A tyrosine on the first helix of phosphomannomutase from Candidatus Wolfebacteria lies at the heart of a largely hydrophobic site with a charged rim. A 64-residue minibinder lays two helices across it. Everything said here about binding comes from computed structures, not from measurement.

The target: MNTSPFVDEYVSFLNGFLRDDAKTLDVVFDCSSGATGPIMEALREKGKRKKEKREWAILNGQPDGNFPNHAPDPLHAGSLRALQKSVVSNGADIGVIFDADGDRVFFVDDKGRFVDPDVVAYLLLWSLRPNRFVTDAKDGWLVRRQSLDFTRDESLLGAKRIAGKTGHYAMKHAMRKNGAEFGCERSGHYYFKNFFYCDSGIMAAVAVLNALARLPYALSEFVDLLPETYRSPEINVPVSSSIAPAGLFAHIERTYKKDAKAISKIDGIAMDFADPDWWFNVRLSNTESLVRLNVEARDKATYDAQLKKLTTVLKRGIK

The starting binder: MEEKKEKLMEFFKQFVEQFEELEEKDDDDDEDNEEKEQYLKAIVKFFKKILDDYEEYKEEQKKE

Predicted starting complex, target first:
């Protein structure tokens, strides 16, 4: 069976979205021995056939269901090591890593540092300039506050964030319902209205390369200009099978409602606060008997205090 | 542009159908191609995912 005509047609489509100035970036791709390898190889070769300078290195480009070099999940311990080293040793502008299926994508800056998905999403918002975009209820401070002072980009002041429920079907549904042009999740999924609302790691990579080509500085410099925040890992608290989640969420709401700037119940409960500036989300796991907590604050004192308080409330409320 | 995207999806559909026809005719005398078989399955899976998303999009257009 000859796959070349089908791959070539898709590559021609993808190449049409790459900016001319993005085609000259030095990029390292790690395809995780998965489905994106053949596509990225062909996309690189298309540049050579058109006599473009396309300085791309491709790691793990051969599909192999045994995943011989690292786990297919980019977030598994050790998965990024080869990409990070290659970016630095090659002097590349950016590293890109796909999961095995090509649904998720993550990035490494020119100094070999993992770039937080919230920073990637913010970069894409800056570049794509959507009127409306969808995120899940646990997206980070940068995306929740993309119109804050540090950006001073008036086009971002007009963008409307819409919180959606976690999961690709719920994200696409929220995008269609709200006319949103873009969607993102911290899990490394990015959704594009202009591609049938499909989440695509390769489309996201192209969009990031286009954004990077427009930046007046390196990706690491962009990352370093953004304000720091204090963010918890996702904290999992076991619950008994007899727990009544509505009572827990009502208790949390009662505890914090007076000070809250905004409350969303689209996926558990998420609450936003302005002064001090922090947010949290508490939700029930879709597949496990767990309550999941995410907390982020602009300052350490608020973070430490609220993380401790929320953890205590959850542990007592579950008993 | 919309027309070009739809033609692309029809082209991918032809590809997946060709693969499914080959699976039905299973010629099990070719064992030296385990790497080629993994390569083919990976590409088919990749395009099938795009097709599934496109079909979902088409169904939503119809308002059910």

That tyrosine, Y10, meets binder residues from both helices, including F12, F46 and F47. Each variant is made from the best design so far, the incumbent, and judged against it.

What happens when the binder takes F15→S in helix 1, with E35→D and F47→V in helix 2? The combination is predicted to be harmful, and the starting design stays. F15 lay against target M1, T3 and F6, F47 against target F6, V7 and Y10, and E35 grazed target Q62. The variant cannot be placed reliably. Losing two aromatic rings is a plausible cause, but no single mutation can be blamed.

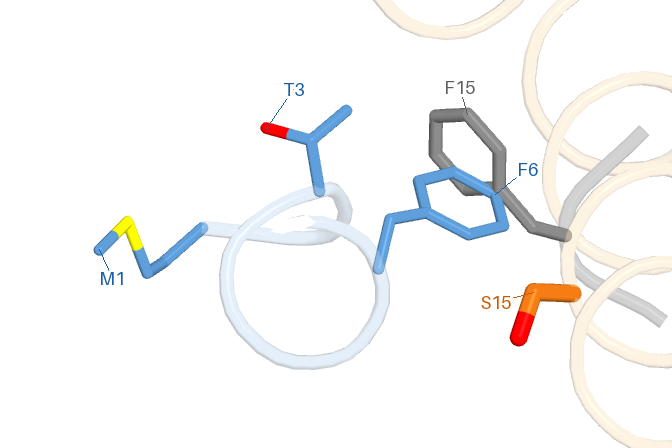
F15→S beside target M1, T3 and F6, with the old side chain gray, the new one orange and target residues blue. Dashes in these pictures mark polar contacts in a single prediction; the discussion ignores those that don't recur across predictions.

What about F11→V, in helix 1? It is predicted to be helpful and becomes the incumbent. Valine keeps target F6 and E9 but gives up P5, while binder M9 reaches target F195 and binder Q18 reaches target F6. Perhaps the smaller side chain lets the helix settle more comfortably.

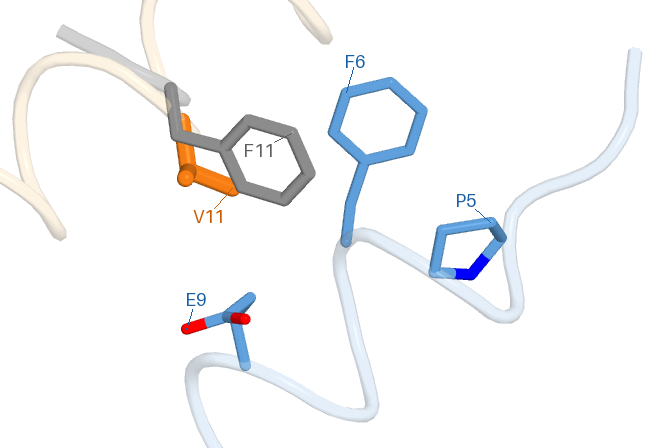
F11→V with target P5, F6 and E9.

Does V44→Y, in helix 2, matter? The prediction is that it helps, so it is carried forward. Neither side chain touches the target steadily. Binder F47 gains target I39, but the contacts offer no direct explanation.

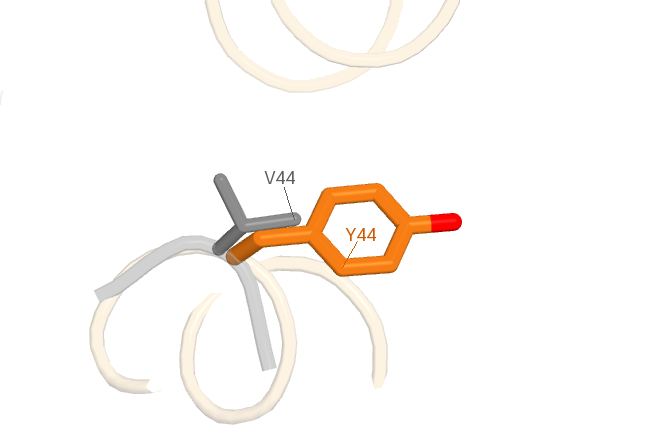
V44→Y, with no target residue near enough to draw.

How does F12→W fare in helix 1? It is predicted to be harmful and is dropped. Phenylalanine rests on target Y10; tryptophan keeps that, adds target F6 and F195, and hydrogen-bonds to the F6 backbone. Its bulk may disturb the fit, and extra contacts evidently guarantee nothing.

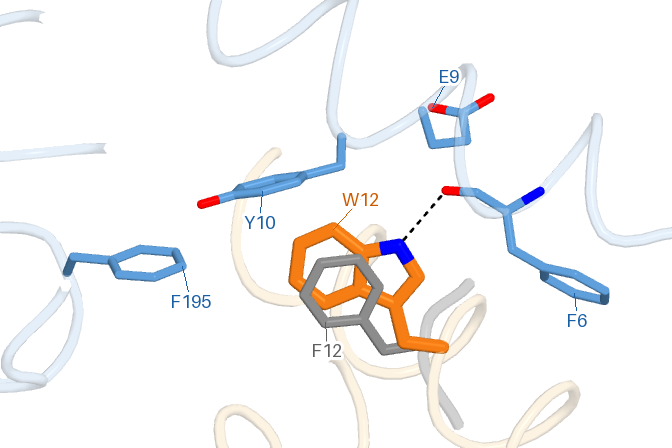
F12→W with target F6, E9, Y10 and F195.

What does I43→L do in helix 2? It is predicted to help and joins the incumbent. Leucine retains target T3, V7 and P38 and adds I39, while binder Q38 gains a hydrogen bond to the target's D64 backbone. Branching farther from the main chain may suit this hydrophobic patch.

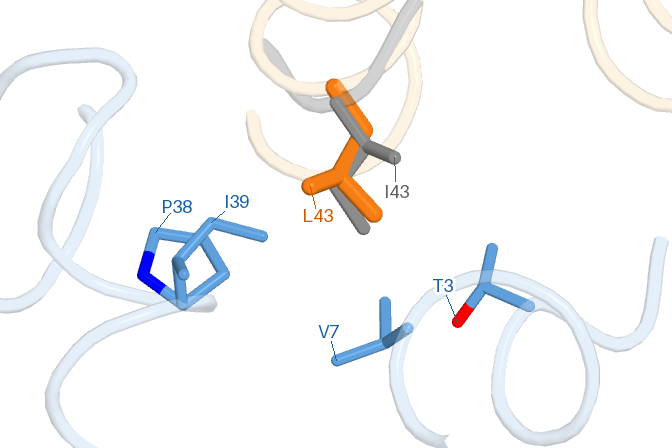
I43→L with target T3, V7, P38 and I39.

And reversing a charge in helix 2 with E34→K? That is predicted to be harmless, and the incumbent stands. Neither residue makes lasting contact with the target, which probably explains the indifference.

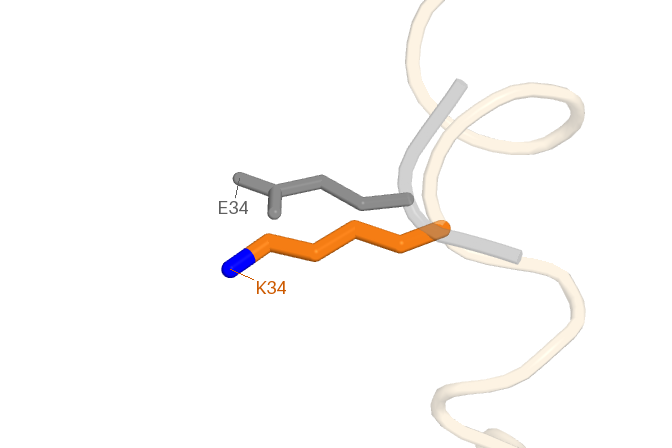
E34→K, with no target residue in drawing range.

What of M1→N at the binder's tip? It too comes out as harmless in the prediction, and is not kept. Neither residue engages the target steadily. Binder Q38 loses its bond to target D64 at no evident cost.

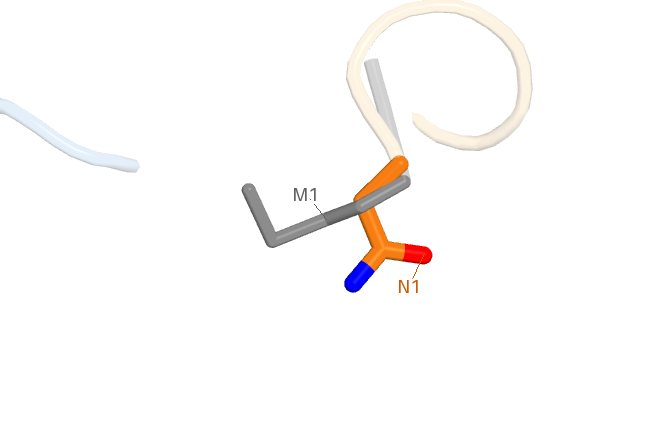
Binder M1→N, with no target residue close enough to show.

What follows from L43→K? It is predicted to be very harmful, so leucine stays. Lysine still touches target T3, V7 and P38, and hydrogen-bonds to T3, but loses I39. Binder Q38 also loses its bond to the target's G65 backbone. Burying a charge where isoleucine and leucine both fit probably costs more than a hydrogen bond repays.

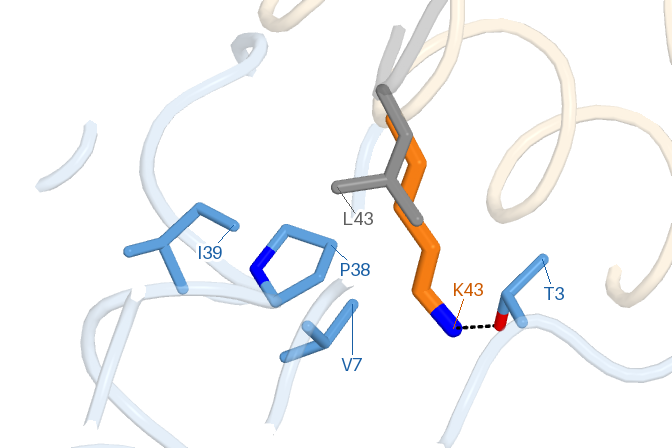
L43→K with target T3, V7, P38 and I39.

Suppose Q14→F in helix 1 comes with L40→M and Q61→Y in helix 2? The predicted harm is large, and all are discarded. F14 leans on target F6, which glutamine only brushed, and M40 adds target T3 to M1. Y61 barely reaches target R176, with which glutamine formed a hydrogen bond. That loss may matter, but the mutations cannot be separated.

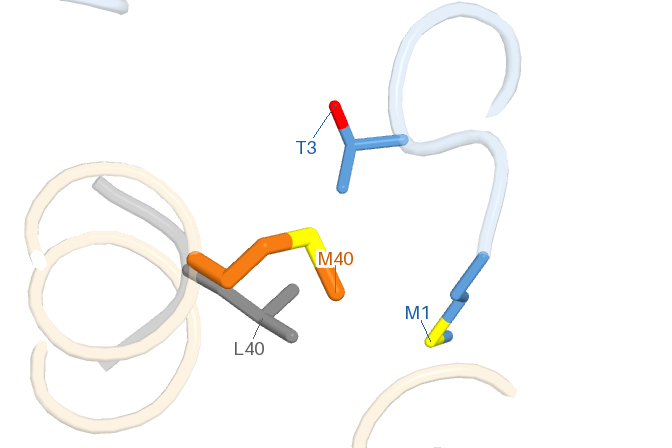
L40→M with target M1 and T3.

How does the site take F46→W, in the middle of helix 2? This is predicted to be harmful, and phenylalanine remains. It sits among target Y10, A35, I39 and I202. Tryptophan hydrogen-bonds to Y10 and keeps I202, but trades A35 and I39 for G102 and S200, suggesting that the larger ring fits the hollow poorly.

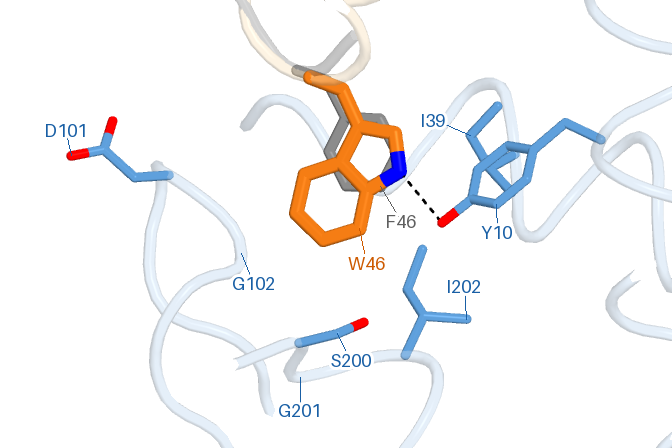
F46→W with target Y10, I39, D101, G102, S200, G201 and I202.

Does Y39→H, in helix 2, change anything? It is predicted to be harmless and is not adopted. Histidine keeps target P38 and lets go of T3, so that contact appears dispensable.

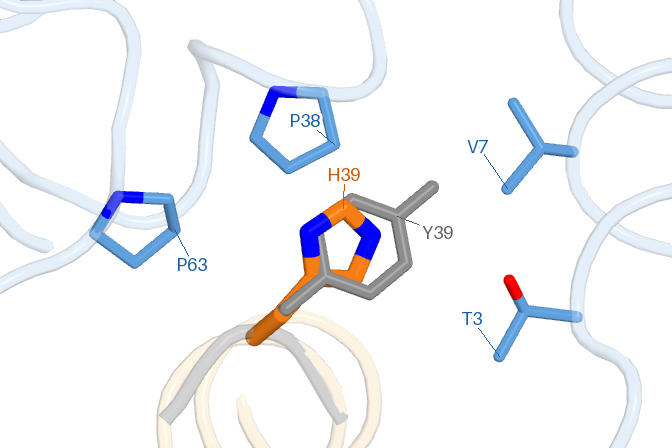
Y39→H with target T3, V7, P38 and P63.

What if K5→I in helix 1 joins Y39→K and F47→W in helix 2? Together they are predicted to be helpful, giving a new incumbent. I5 keeps target F13 and F196 and exchanges a hydrogen bond to the N194 backbone for contact with F195. K39 holds target P38 but not T3, and W47 holds target F6, V7 and Y10 but not I39. Isoleucine plausibly suits its phenylalanine neighbours, though the credit belongs to the set.

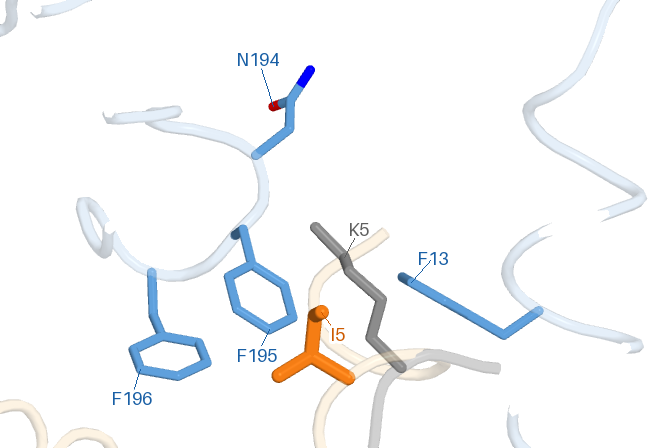
K5→I with target F13, N194, F195 and F196.

What comes of E60→D, late in helix 2? The mutation is predicted to be harmless, and E60 stays. Glutamate only skims target Y169 and R176, whereas aspartate forms a salt bridge with R176 and a hydrogen bond with H173. At the rim, competing water may leave such bonds worth little.

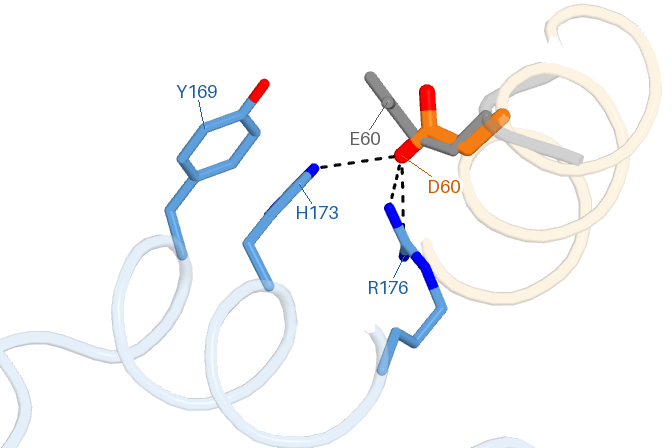
E60→D with target Y169, H173 and R176.

Where does I50→Y, in helix 2, lead? To no predicted change, so the incumbent holds. Isoleucine touches target F195 and F196; tyrosine touches F195, C198 and S200, hydrogen-bonding to the last. Binder E56 loses its salt bridge to target K172, so gains and losses may cancel.

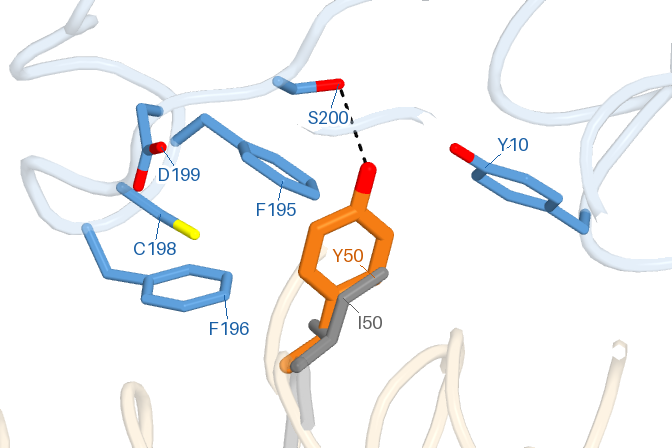
I50→Y with target Y10, F195, F196, C198, D199 and S200.

And if I50→Y is combined with K36→E and F46→M, on the same helix? The set is predicted to be harmless and is left behind. Y50 behaves as before, and position 36 remains marginal. Methionine keeps target A35 and I39 but loses Y10, G102 and I202, while binder K45 gains a salt bridge to target D101. Since tryptophan lost A35 and I39, these may be the important partners of position 46, although the accompanying mutations could mask a cost.

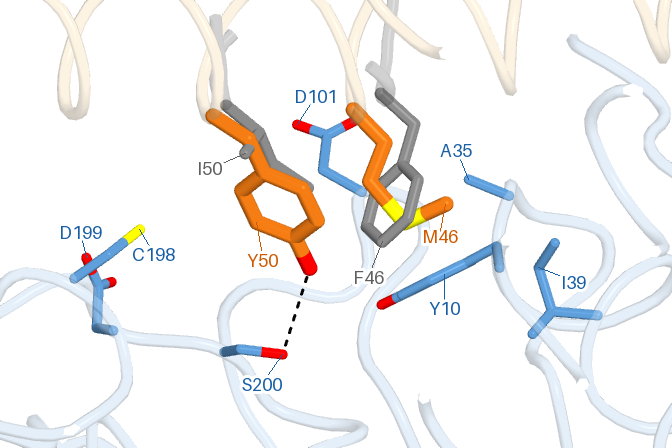
F46→M and I50→Y with target Y10, A35, I39, D101, C198, D199 and S200.

What is the effect of Q38→D, in helix 2? It is predicted to be harmless, and glutamine is retained. Aspartate loses target P63 and brings its negative charge near target D64, yet preserves the hydrogen bond to the G65 backbone, which may count for more.

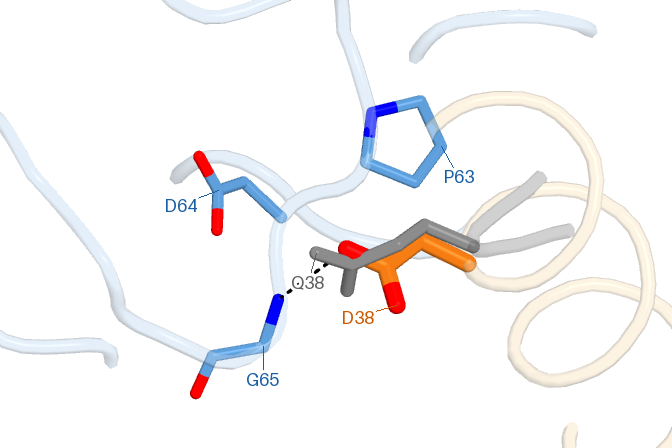
Q38→D with target P63, D64 and G65.

How does K36→E do alone? The prediction is neutral, leaving the incumbent in place. Lysine grazes target M1, and glutamate grazes target M1 and T3, probably too lightly for charge to matter.

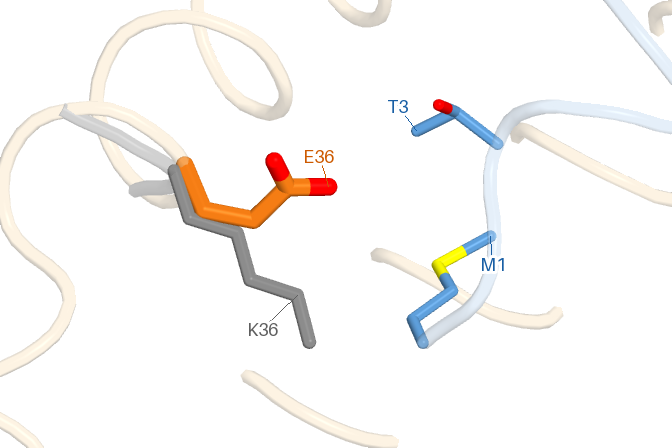
K36→E with target M1 and T3.

The best design carries K5→I, F11→V, Y39→K, I43→L, V44→Y and F47→W. It is predicted to be far better than the start, and its interface is modelled with confidence.

Its sequence: MEEKIEKLMEVFKQFVEQFEELEEKDDDDDEDNEEKEQKLKALYKFWKKILDDYEEYKEEQKKE

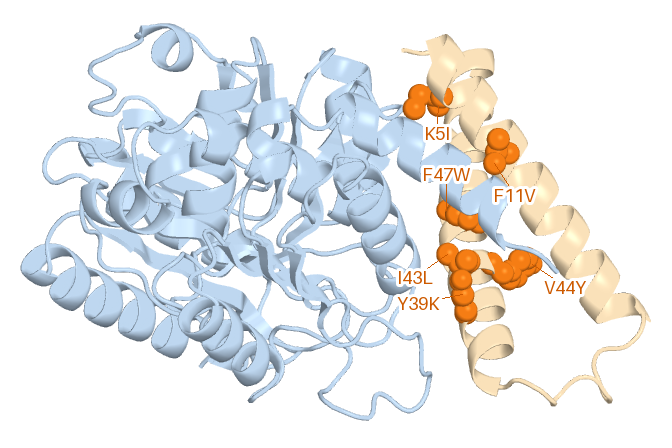
The final complex, with the target pale blue, the binder pale orange and side chains that differ from the start as orange spheres.

What, then, does this target want? The predictions favor a hydrophobic face of well-matched sizes. Binder F12, F46 and an aromatic residue at 47 surround target Y10, leucine at 43 reaches target I39, and a compact valine at 11 sits with F15 against target F6. Binder I5, M9, I50, Y54 and Y57 cover the target's loop around F196. Tyrosine at binder position 44 is favored too, for unclear reasons.

At the rim, binder Q38 bonds to the target's G65 backbone, K49 pairs with target D103, and D53 and E56 pair with target K172, while added polar bonds from binder positions 50 and 60 bring no predicted gain. The predictions disfavor lysine at 43 and tryptophan at 12 or 46, as well as the combination that shrinks 15 and 47 and the one that alters 14, 40 and 61.